# Designing a minibinder against a fibronectin type-III domain

The surface covered by this binder combined a stretch of beta strands, carrying several aromatic side chains and a glutamate, with neighbouring loops containing leucine, glycine and proline. It belonged to a fibronectin type-III domain-containing protein from Caldanaerobacter subterraneus subsp. tengcongensis. The binder was an 86-residue helical miniprotein.

Target sequence: MTVPDEPVGFWVESIPGNDHTLLLTWSETKGAKYYEIYLVSDSTYKFIASTDKLEYYVTNLSPNTKYTFALIAVNELGPSNFVTASSTTDRGGHHHHHH

Starting binder: MSEVEKEIEALLELALELAELPPGEVDPDKFKEFNRKWKEAIENAEDKEKIMEKWRKFYATFQKFNLGEISREEYKKKMEEIAKAQ

The predicted pose of the binder on its target:
């Protein structure tokens, strides 16, 4: 028995009309019991959440801002290596004219 | 000091260094080095199950600290206990 494989298919998507949230999705990972999600900062990764699902909504983000996240799969023996993915939140000011 | 004991002491030092940041913050380079060294220690061990159990206890303790469930002092004490365990 070994630690889980690195997650694959890790994507971060913006949500049109929602400038403070990004959707993270990934594929089921062999050996995983759950996943840990981190925000990538300058020199550290900051823990956001654990989940046994294959998706997660990160909220309370700034509009029109690029965010990078790191994801690991975890089992009784410990974590996989991190994988990363990035996206940019939607622009702010949803009450603007758009013609 | 035996080679296994030297490896466990080096892993303990990395575990303590990982907790120098606030709970929930991880230095990714140190985390990667910690994981790599554990994989090597398990692969090289004569008694792989013993070393894997020690790793499981280290990682479970790190998770508790990372989630804020135990203090840095409790973390250090538990890591040292796990490192010394036969």
């Amino acid at each position: 028995m070994t630690v889980p494989d690195e997650p694959v298919g890790f994507w971060v998507e913006s949500i049109p009309g929602n400038d403070h949230t990004l959707l993270l999705t990934w594929s089921e990972t062999k050996g995983a019991k759950y996943y840990e999600i981190y925000l990538v900062s300058d020199s550290t990764y900051k823990f956001i959440a654990s989940t046994d699902k294959l998706e997660y909504y990160v909220t309370n983000l700034s509009p029109n801002t690029k965010y990078t996240f790191a994801l690991i799969a975890v089992n009784e023996l410990g974590p996989s290596n991190f994988v990363t993915a990035s996206s940019t939140t939607d622009r702010g000011g949803h009450h603007h004219h758009h013609h | 000091m035996s080679e296994v004991e030297k490896e466990i002491e080096a892993l303990l030092e990395l575990a303590l260094e990982l907790a120098e940041l606030p709970p929930g913050e991880v230095d990714p380079d140190k985390f990667k080095e910690f994981n790599r060294k554990w994989k090597e220690a398990i692969e090289n061990a004569e008694d792989k199950e013993k070393i894997m159990e020690k790793w499981r206890k280290f990682y479970a303790t790190f998770q508790k600290f990372n989630l804020g469930e135990i203090s840095r002092e409790e973390y250090k004490k538990k890591m040292e206990e796990i490192a010394k365990a036969q």

All structures and binding outcomes here were computational estimates, and none was measured.

At the start, a binder loop paired its backbone with the target's Tyr45 and Phe47, while the binder's second and third helices covered the target loop around Leu77 and Pro79. Each design made replacements in the running best, initially the starting binder, and was compared with it.

1. Leucine 21 to glutamine in the binder loop and leucine 67 to valine in helix 3 left the modelled interface about level. Gln21 lay against target Thr44 as leucine had, while the shorter Val67 only grazed target Phe47. Binder Glu25 gained a hydrogen bond to Thr44. These small shifts may have offset one another, and the starting binder stayed the running best.

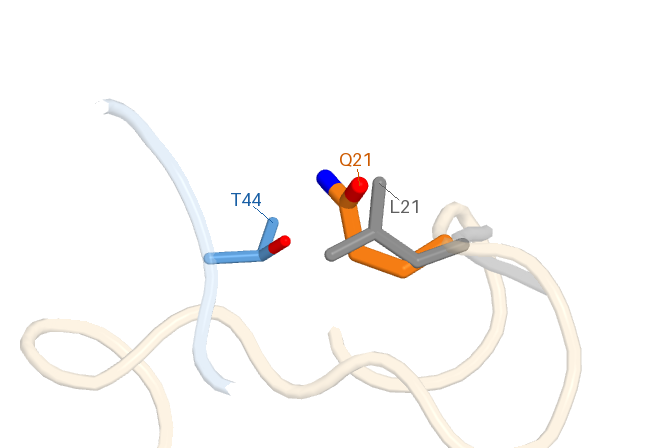
Leucine 21 to glutamine beside target Thr44, with the old side chain gray, the new one orange and target residues blue. Only one of the repeated predictions is pictured each time, with dashes for its possible hydrogen bonds; the text goes by what most predictions agree on, which may be fewer bonds.

2. Proline 28 to serine in helix 2 and tyrosine 59 to tryptophan in helix 3 brought a large predicted loss. The proline had rested on target Tyr45, and the tyrosine on target Val74 and Pro79. The variant could not be placed reliably, so its contacts were unknown. Serine offers less nonpolar surface and tryptophan needs more room, and either could have spoiled the fit.

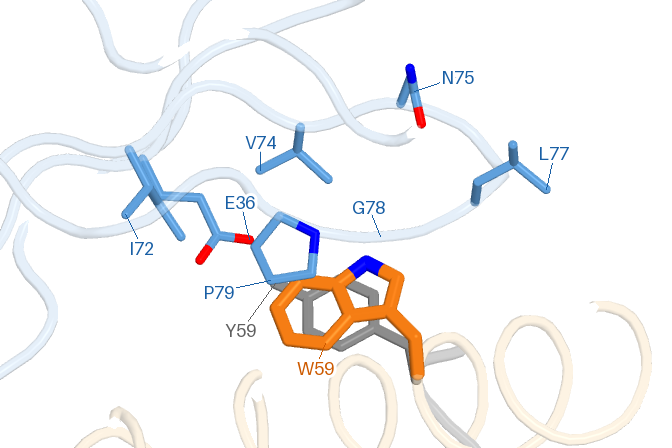
Tyrosine 59 to tryptophan, with target Glu36, Val74 and Pro79.

3. With glutamate 25 to arginine in the loop and proline 28 to glycine, the modelled interface deteriorated sharply. No dependable pose emerged. Glu25 had lain against target Lys46, so arginine may have brought like charges together. Glycine also removed the ring that had met target Tyr45, and probably loosened the backbone.

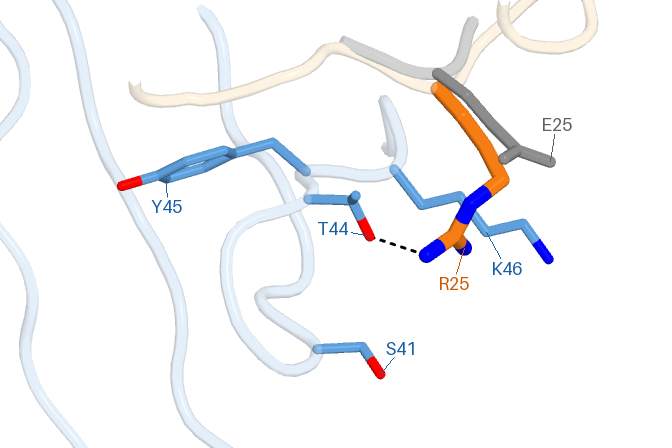
Glutamate 25 to arginine, near target Thr44, Tyr45 and Lys46.

4. Glutamate 25 to isoleucine, methionine 52 to lysine in helix 3 and tyrosine 59 to leucine made the binder less likely to bind, by the model. The original residues had touched target Lys46, Leu77 and the Val74–Pro79 patch, respectively. The new pose was too uncertain to interpret, though a charge beside Leu77 or the missing aromatic ring could have been costly.

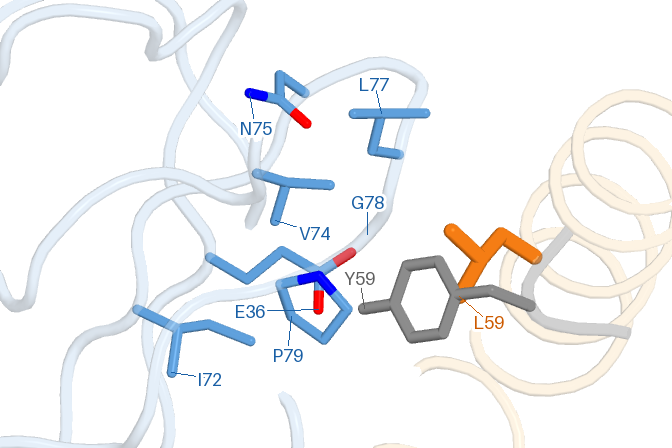
Tyrosine 59 to leucine, with target Val74, Leu77 and Pro79.

5. Glutamate 25 to isoleucine, paired with leucine 67 to glutamine, gave a predicted gain. Ile25 kept the contact with target Lys46 and extended to Thr44, which binder Leu21 relinquished. Gln67 still lay on target Phe47. Isoleucine plausibly suited the threonine methyl group and the hydrocarbon stem of lysine, although neither replacement was tested alone. Both entered the running best.

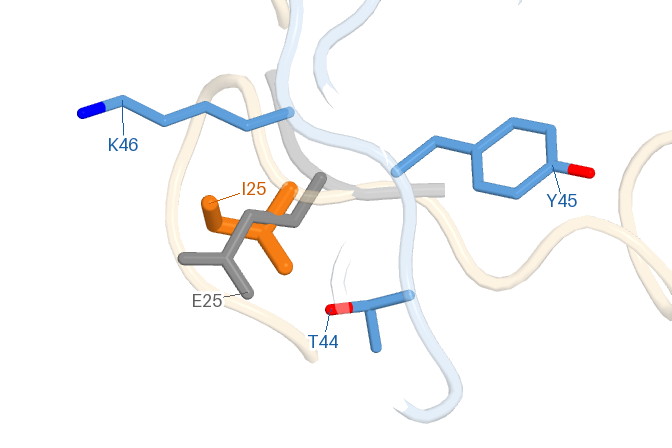
Glutamate 25 to isoleucine, beside target Thr44, Tyr45 and Lys46.

6. Asparagine 35 to histidine in helix 2 and arginine 56 to lysine in helix 3 produced no appreciable predicted change. His35 sat on target Pro79 as asparagine had, and Lys56 settled against target Glu76, which arginine had only brushed. Binder Tyr59 reached target Gly78, and binder Asn66 hydrogen-bonded to target Tyr38. The added contacts brought no evident benefit, and the pair was not kept.

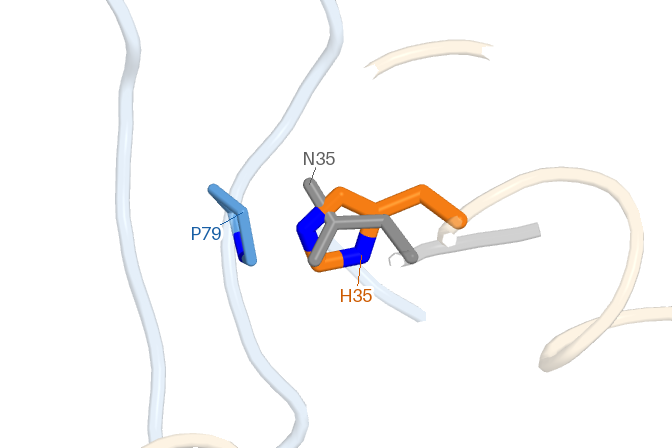
Asparagine 35 to histidine, next to target Pro79.

7. Tyrosine 59 to leucine and glutamine 63 to tyrosine, both in helix 3, left the binder far less likely to bind, by the model. In the running best, both original residues hydrogen-bonded to target Glu36, and Tyr59 also covered Val74 and Pro79. The variant had no trustworthy pose. Leucine cannot make that hydrogen bond, and a ring one helical turn away apparently could not compensate.

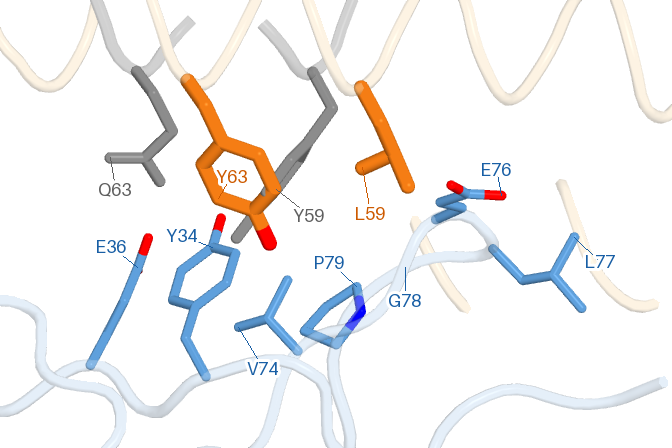
Tyrosine 59 to leucine and glutamine 63 to tyrosine, with target Tyr34, Glu36, Val74 and Pro79.

8. With asparagine 35 to histidine, tryptophan 55 to glutamine in helix 3 and arginine 56 to lysine, the modelled interface improved greatly. Trp55 had covered target Leu77 and Gly78 and hydrogen-bonded to the Leu77 backbone, whereas Gln55 simply rested on Leu77. Lys56 now touched Leu77 and formed a salt bridge with target Glu76, and His35 shifted from target Pro79 to Val3, Ser80 and Asn81. Binder Met52 reached target Met1 and binder Gln63 bonded to target Tyr34, while contacts with target Ile72 and Phe47 lapsed. Only Gln55 distinguished this design from design 6, so it made the difference in this setting, perhaps because removing the bulky indole let its neighbours settle. All three replacements were carried forward.

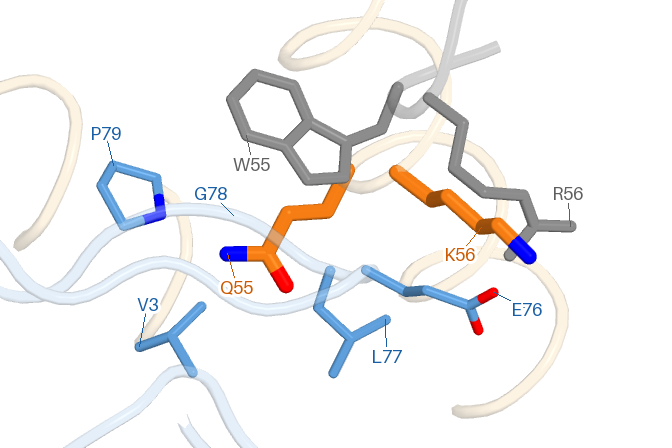
Tryptophan 55 to glutamine and arginine 56 to lysine, against target Glu76, Leu77, Gly78 and Pro79.

9. A large predicted loss followed histidine 35 to arginine and glutamine 55 to arginine. Arg35 gave up target Val3 but hydrogen-bonded to Asn81 and the Pro79 backbone. Arg55 scarcely reached Val3 or Leu77, where glutamine had sat against the leucine. A long, charged side chain may have fitted this nonpolar spot poorly, and the new hydrogen bonds did not rescue the design.

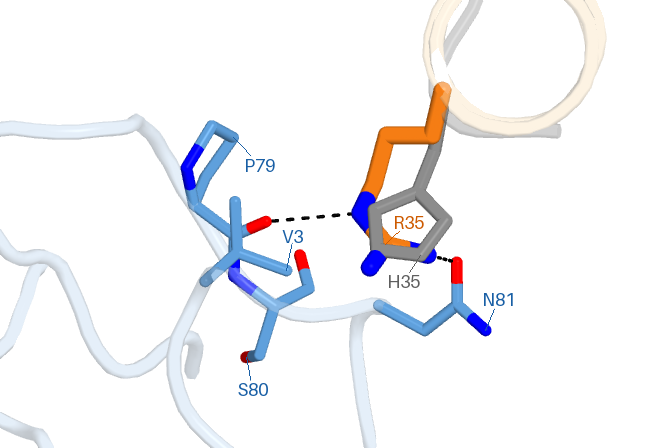
Histidine 35 to arginine, among target Val3, Pro79, Ser80 and Asn81.

10. Proline 28 to valine and asparagine 66 to threonine in helix 3 caused the modelled interface to deteriorate markedly. Val28 retained proline's contacts with target Thr44 and Tyr45 and added a backbone hydrogen bond to Ser43. Thr66 lay on target Phe47 in place of asparagine's hydrogen bond to Tyr38, and binder Lys56 left target Leu77. Losing proline's rigidity or the Tyr38 bond may have outweighed the additions.

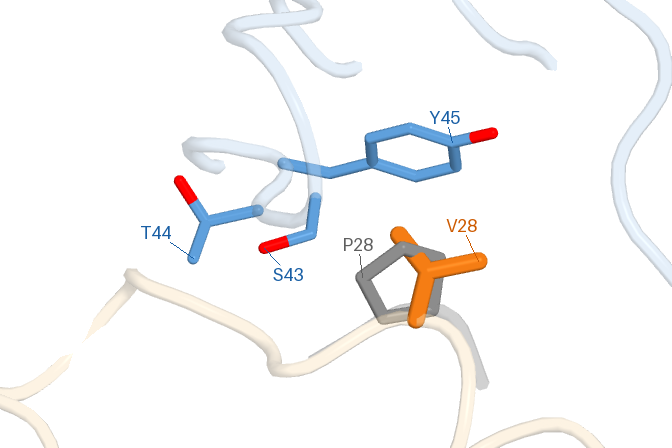
Proline 28 to valine, beside target Ser43, Thr44 and Tyr45.

11. Phenylalanine 31 to tyrosine in helix 2, histidine 35 to phenylalanine and glutamine 63 to arginine left the binder about as likely to bind, by the model. Tyr31 kept target Pro79 and Phe82 and added Ile72. Phe35 traded histidine's contacts for Pro79, and Arg63 exchanged hydrogen bonds with target Tyr34 and Glu36 for a salt bridge to Glu36. These looked like even trades, and design 8 remained the running best.

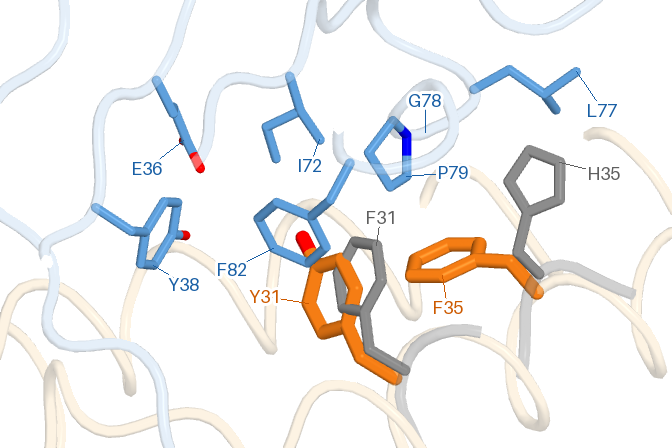
Phenylalanine 31 to tyrosine and histidine 35 to phenylalanine, with target Ile72, Pro79 and Phe82.

12. Combining phenylalanine 31 to tyrosine with glutamine 55 to arginine gave a large predicted loss. Tyr31 preserved the contacts with target Pro79 and Phe82. Arg55 hydrogen-bonded to the backbone of target Leu77 but no longer nestled against that residue, and the binder lost its links from His35 to target Asn81 and from Gln63 to target Tyr34. Since Tyr31 was tolerated in design 11 and Arg55 also appeared in design 9, arginine was the likelier cause.

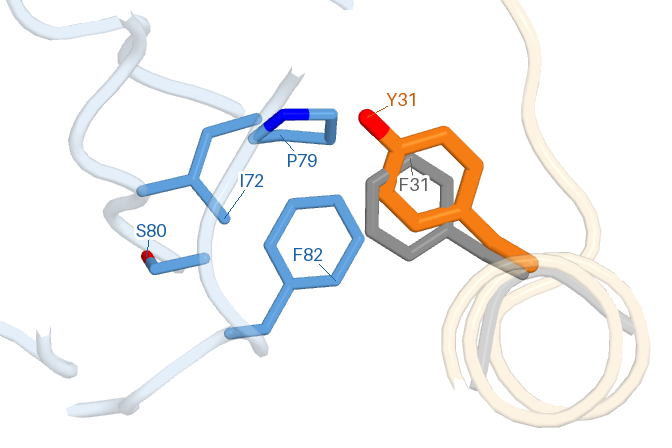
Phenylalanine 31 to tyrosine, with target Ile72, Pro79, Ser80 and Phe82.

13. After proline 28 to serine and tyrosine 59 to leucine, the modelled interface deteriorated severely. Ser28 hydrogen-bonded to the backbone of target Ser43 and stayed on Tyr45, but lost Thr44. Leu59 touched only target Gly78, abandoning tyrosine's contacts with Val74 and Pro79 and its hydrogen bond to Glu36. This suggested that both ring and hydroxyl were useful, though the proline replacement may have shared the blame.

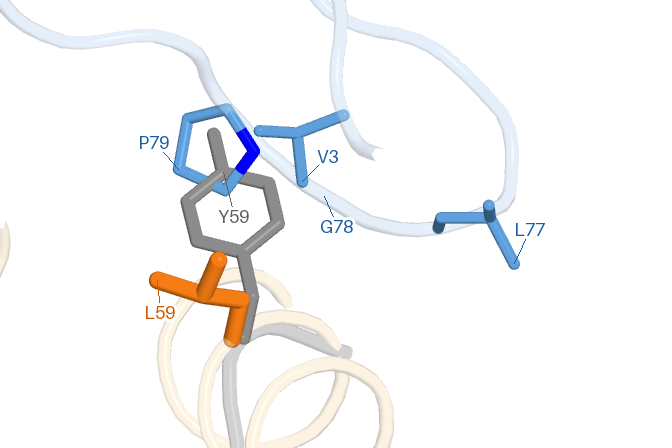
Tyrosine 59 to leucine near target Leu77, Gly78 and Pro79, with the old binder superimposed on the new pose.

14. Histidine 35 to threonine and glutamine 63 to valine made the binder more likely to bind, by the model. Thr35 rested on target Pro79 instead of Val3, Ser80 and Asn81. Val63 only skimmed target Tyr34 and Glu36, giving up glutamine's hydrogen bonds. Meanwhile, binder Phe31 regained target Ile72, and binder Gln67 regained target Phe47 and hydrogen-bonded to Ser50. The smaller side chains may have let the helices seat better against the strands. Both joined the running best.

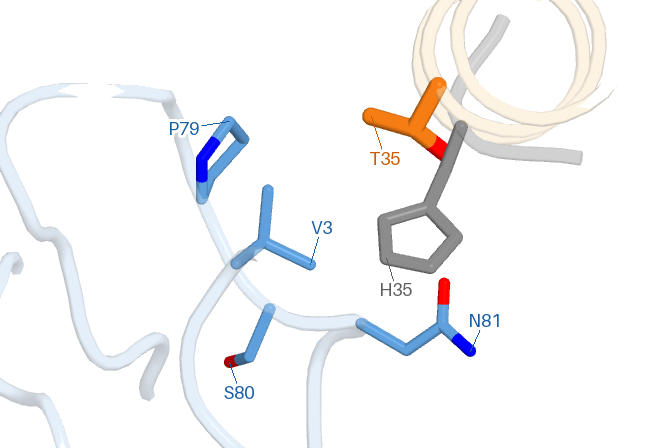
Histidine 35 to threonine, with target Val3, Pro79, Ser80 and Asn81.

15. The replacements proline 28 to valine and phenylalanine 31 to lysine led to a steep predicted loss. Val28 held target Tyr45 but let go of Thr44. Lys31 formed a salt bridge with target Glu36 and still touched Phe82, but left Ile72 and Pro79. An ion pair was probably a poor substitute for a ring on this hydrophobic patch, although Val28 had also featured in an earlier loss.

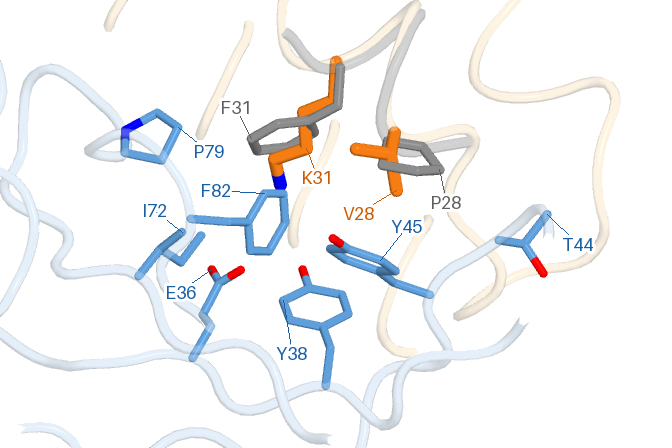
Phenylalanine 31 to lysine and proline 28 to valine, with target Glu36, Tyr45, Ile72, Pro79 and Phe82.

16. Isoleucine 25 to glutamate, lysine 56 to arginine and valine 63 to glutamine restored three starting residues, and the modelled interface deteriorated. Glu25 kept target Lys46 but ceded Thr44 to binder Leu21. Arg56 made only glancing contact with target Glu76 and Leu77, where lysine had fitted closely. Gln63 recovered its hydrogen bonds to target Tyr34 and Glu36, yet the contacts with target Ile72, Phe47 and Ser50 disappeared. Close packing again seemed to matter more than those bonds.

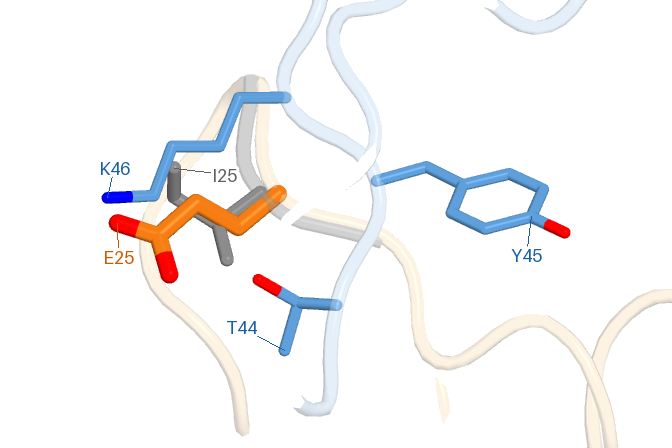
Isoleucine 25 to glutamate, beside target Thr44, Tyr45 and Lys46.

17. Leucine 21 to tyrosine and tyrosine 59 to lysine made the binder much less likely to bind, by the model. No reliable placement was found. Leu21 had been marginal at target Thr44, whereas Tyr59 had bonded to target Glu36 and spanned Val74, Gly78 and Pro79. Lysine could in principle pair with the glutamate but offers no flat ring, making it the more plausible cause.

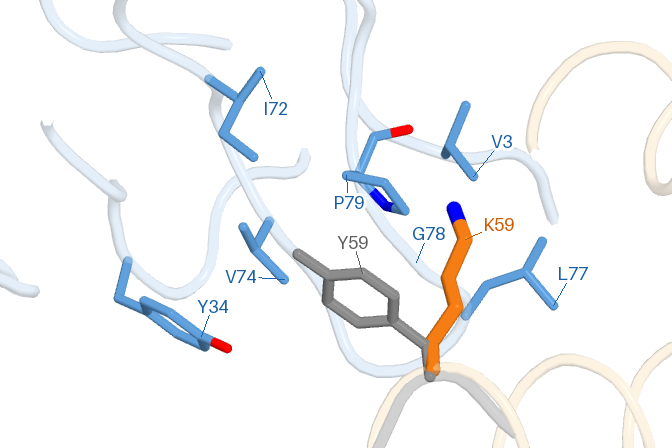
Tyrosine 59 to lysine near target Val74, Gly78 and Pro79, with the variant superimposed on the earlier design's pose.

18. Proline 28 to alanine, lysine 56 to isoleucine and glutamine 67 to glycine together gave a predicted loss. Ala28 kept target Tyr45 and gained a backbone hydrogen bond to Ser43, but lost Thr44. Ile56 retained target Leu77 without Glu76, and Gly67 had no side chain to reach target Phe47 or Ser50. Binder Ile25 and Val26 also slipped off target Lys46 and Tyr38, respectively, so the cost was probably spread over several positions.

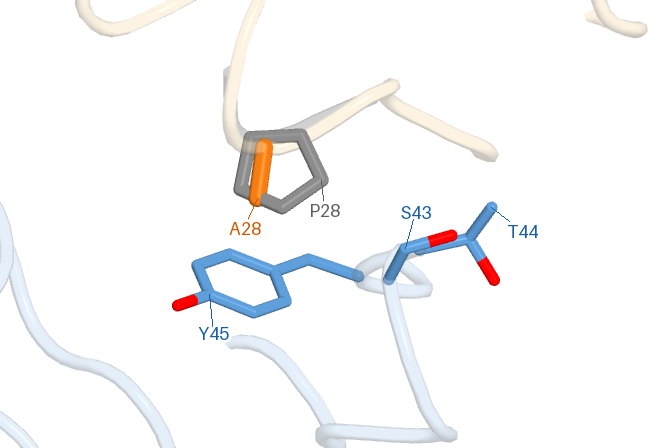
Proline 28 to alanine, beside target Ser43, Thr44 and Tyr45.

19. With glycine 24 to tyrosine in the loop and asparagine 66 to valine, the modelled interface deteriorated. Tyr24 preserved the backbone hydrogen bond to target Phe47, and both new side chains leaned on that residue. However, valine could not make asparagine's hydrogen bond to target Tyr38, and binder Phe31 lost target Ile72. As in design 10, exchanging the Tyr38 bond for contact with Phe47 appeared unprofitable.

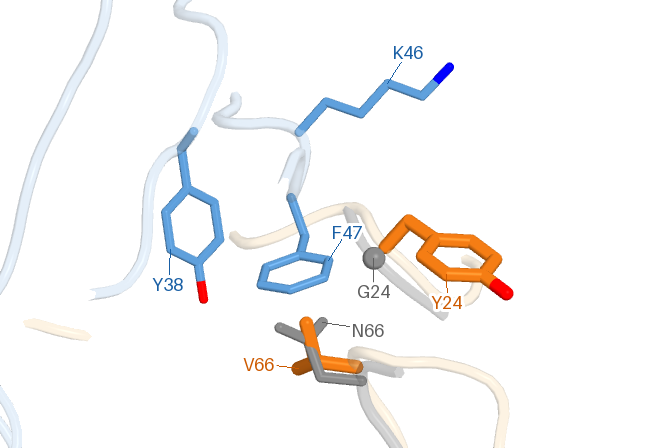
Glycine 24 to tyrosine and asparagine 66 to valine, with target Tyr38, Lys46 and Phe47.

Design 14 was the best overall, with a confidently modelled interface and a large predicted gain over the start. It carried Ile25 and Gln67 from design 5, Gln55 and Lys56 from design 8, and its own Thr35 and Val63.

Final binder: MSEVEKEIEALLELALELAELPPGIVDPDKFKEFTRKWKEAIENAEDKEKIMEKQKKFYATFVKFNQGEISREEYKKKMEEIAKAQ

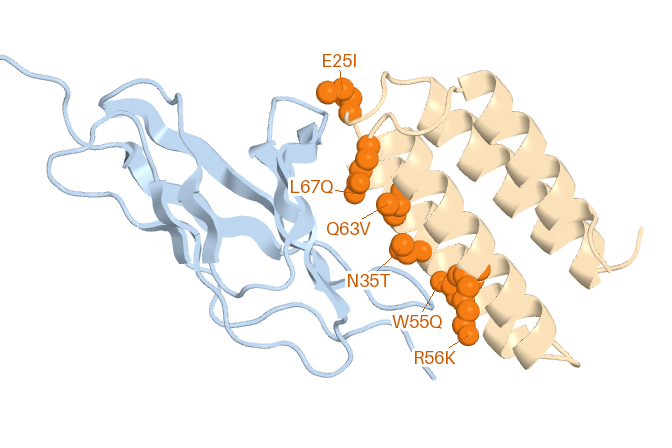
The final complex, with the target pale blue, the binder pale orange and side chains that differ from the start as orange spheres.

The predictions favored a binder with two aromatic anchors around the target's Pro79: Phe31, which also covered Ile72 and Phe82, and Tyr59, which also covered Val74 and hydrogen-bonded to Glu36. Along the target's strand edge, they favored backbone pairing through binder Gly24 and Val26, nonpolar Ile25 over Thr44 and Lys46, and rigid Pro28 on Tyr45. Around target Leu77, the preferred binder residues were Met52, a moderately sized, neutral Gln55, and Lys56 reaching Glu76. Small side chains at binder positions 35 and 63 served well together, while polar Asn66 and Gln67 supplied hydrogen bonds to target Tyr38 and Ser50.

Although replacements always came in groups, the predictions argued against replacing binder Pro28, Tyr59 or Asn66, and against lysine at 31 or tryptophan or arginine at 55. They generally favored preserving close packing over adding hydrogen bonds or salt bridges at its expense.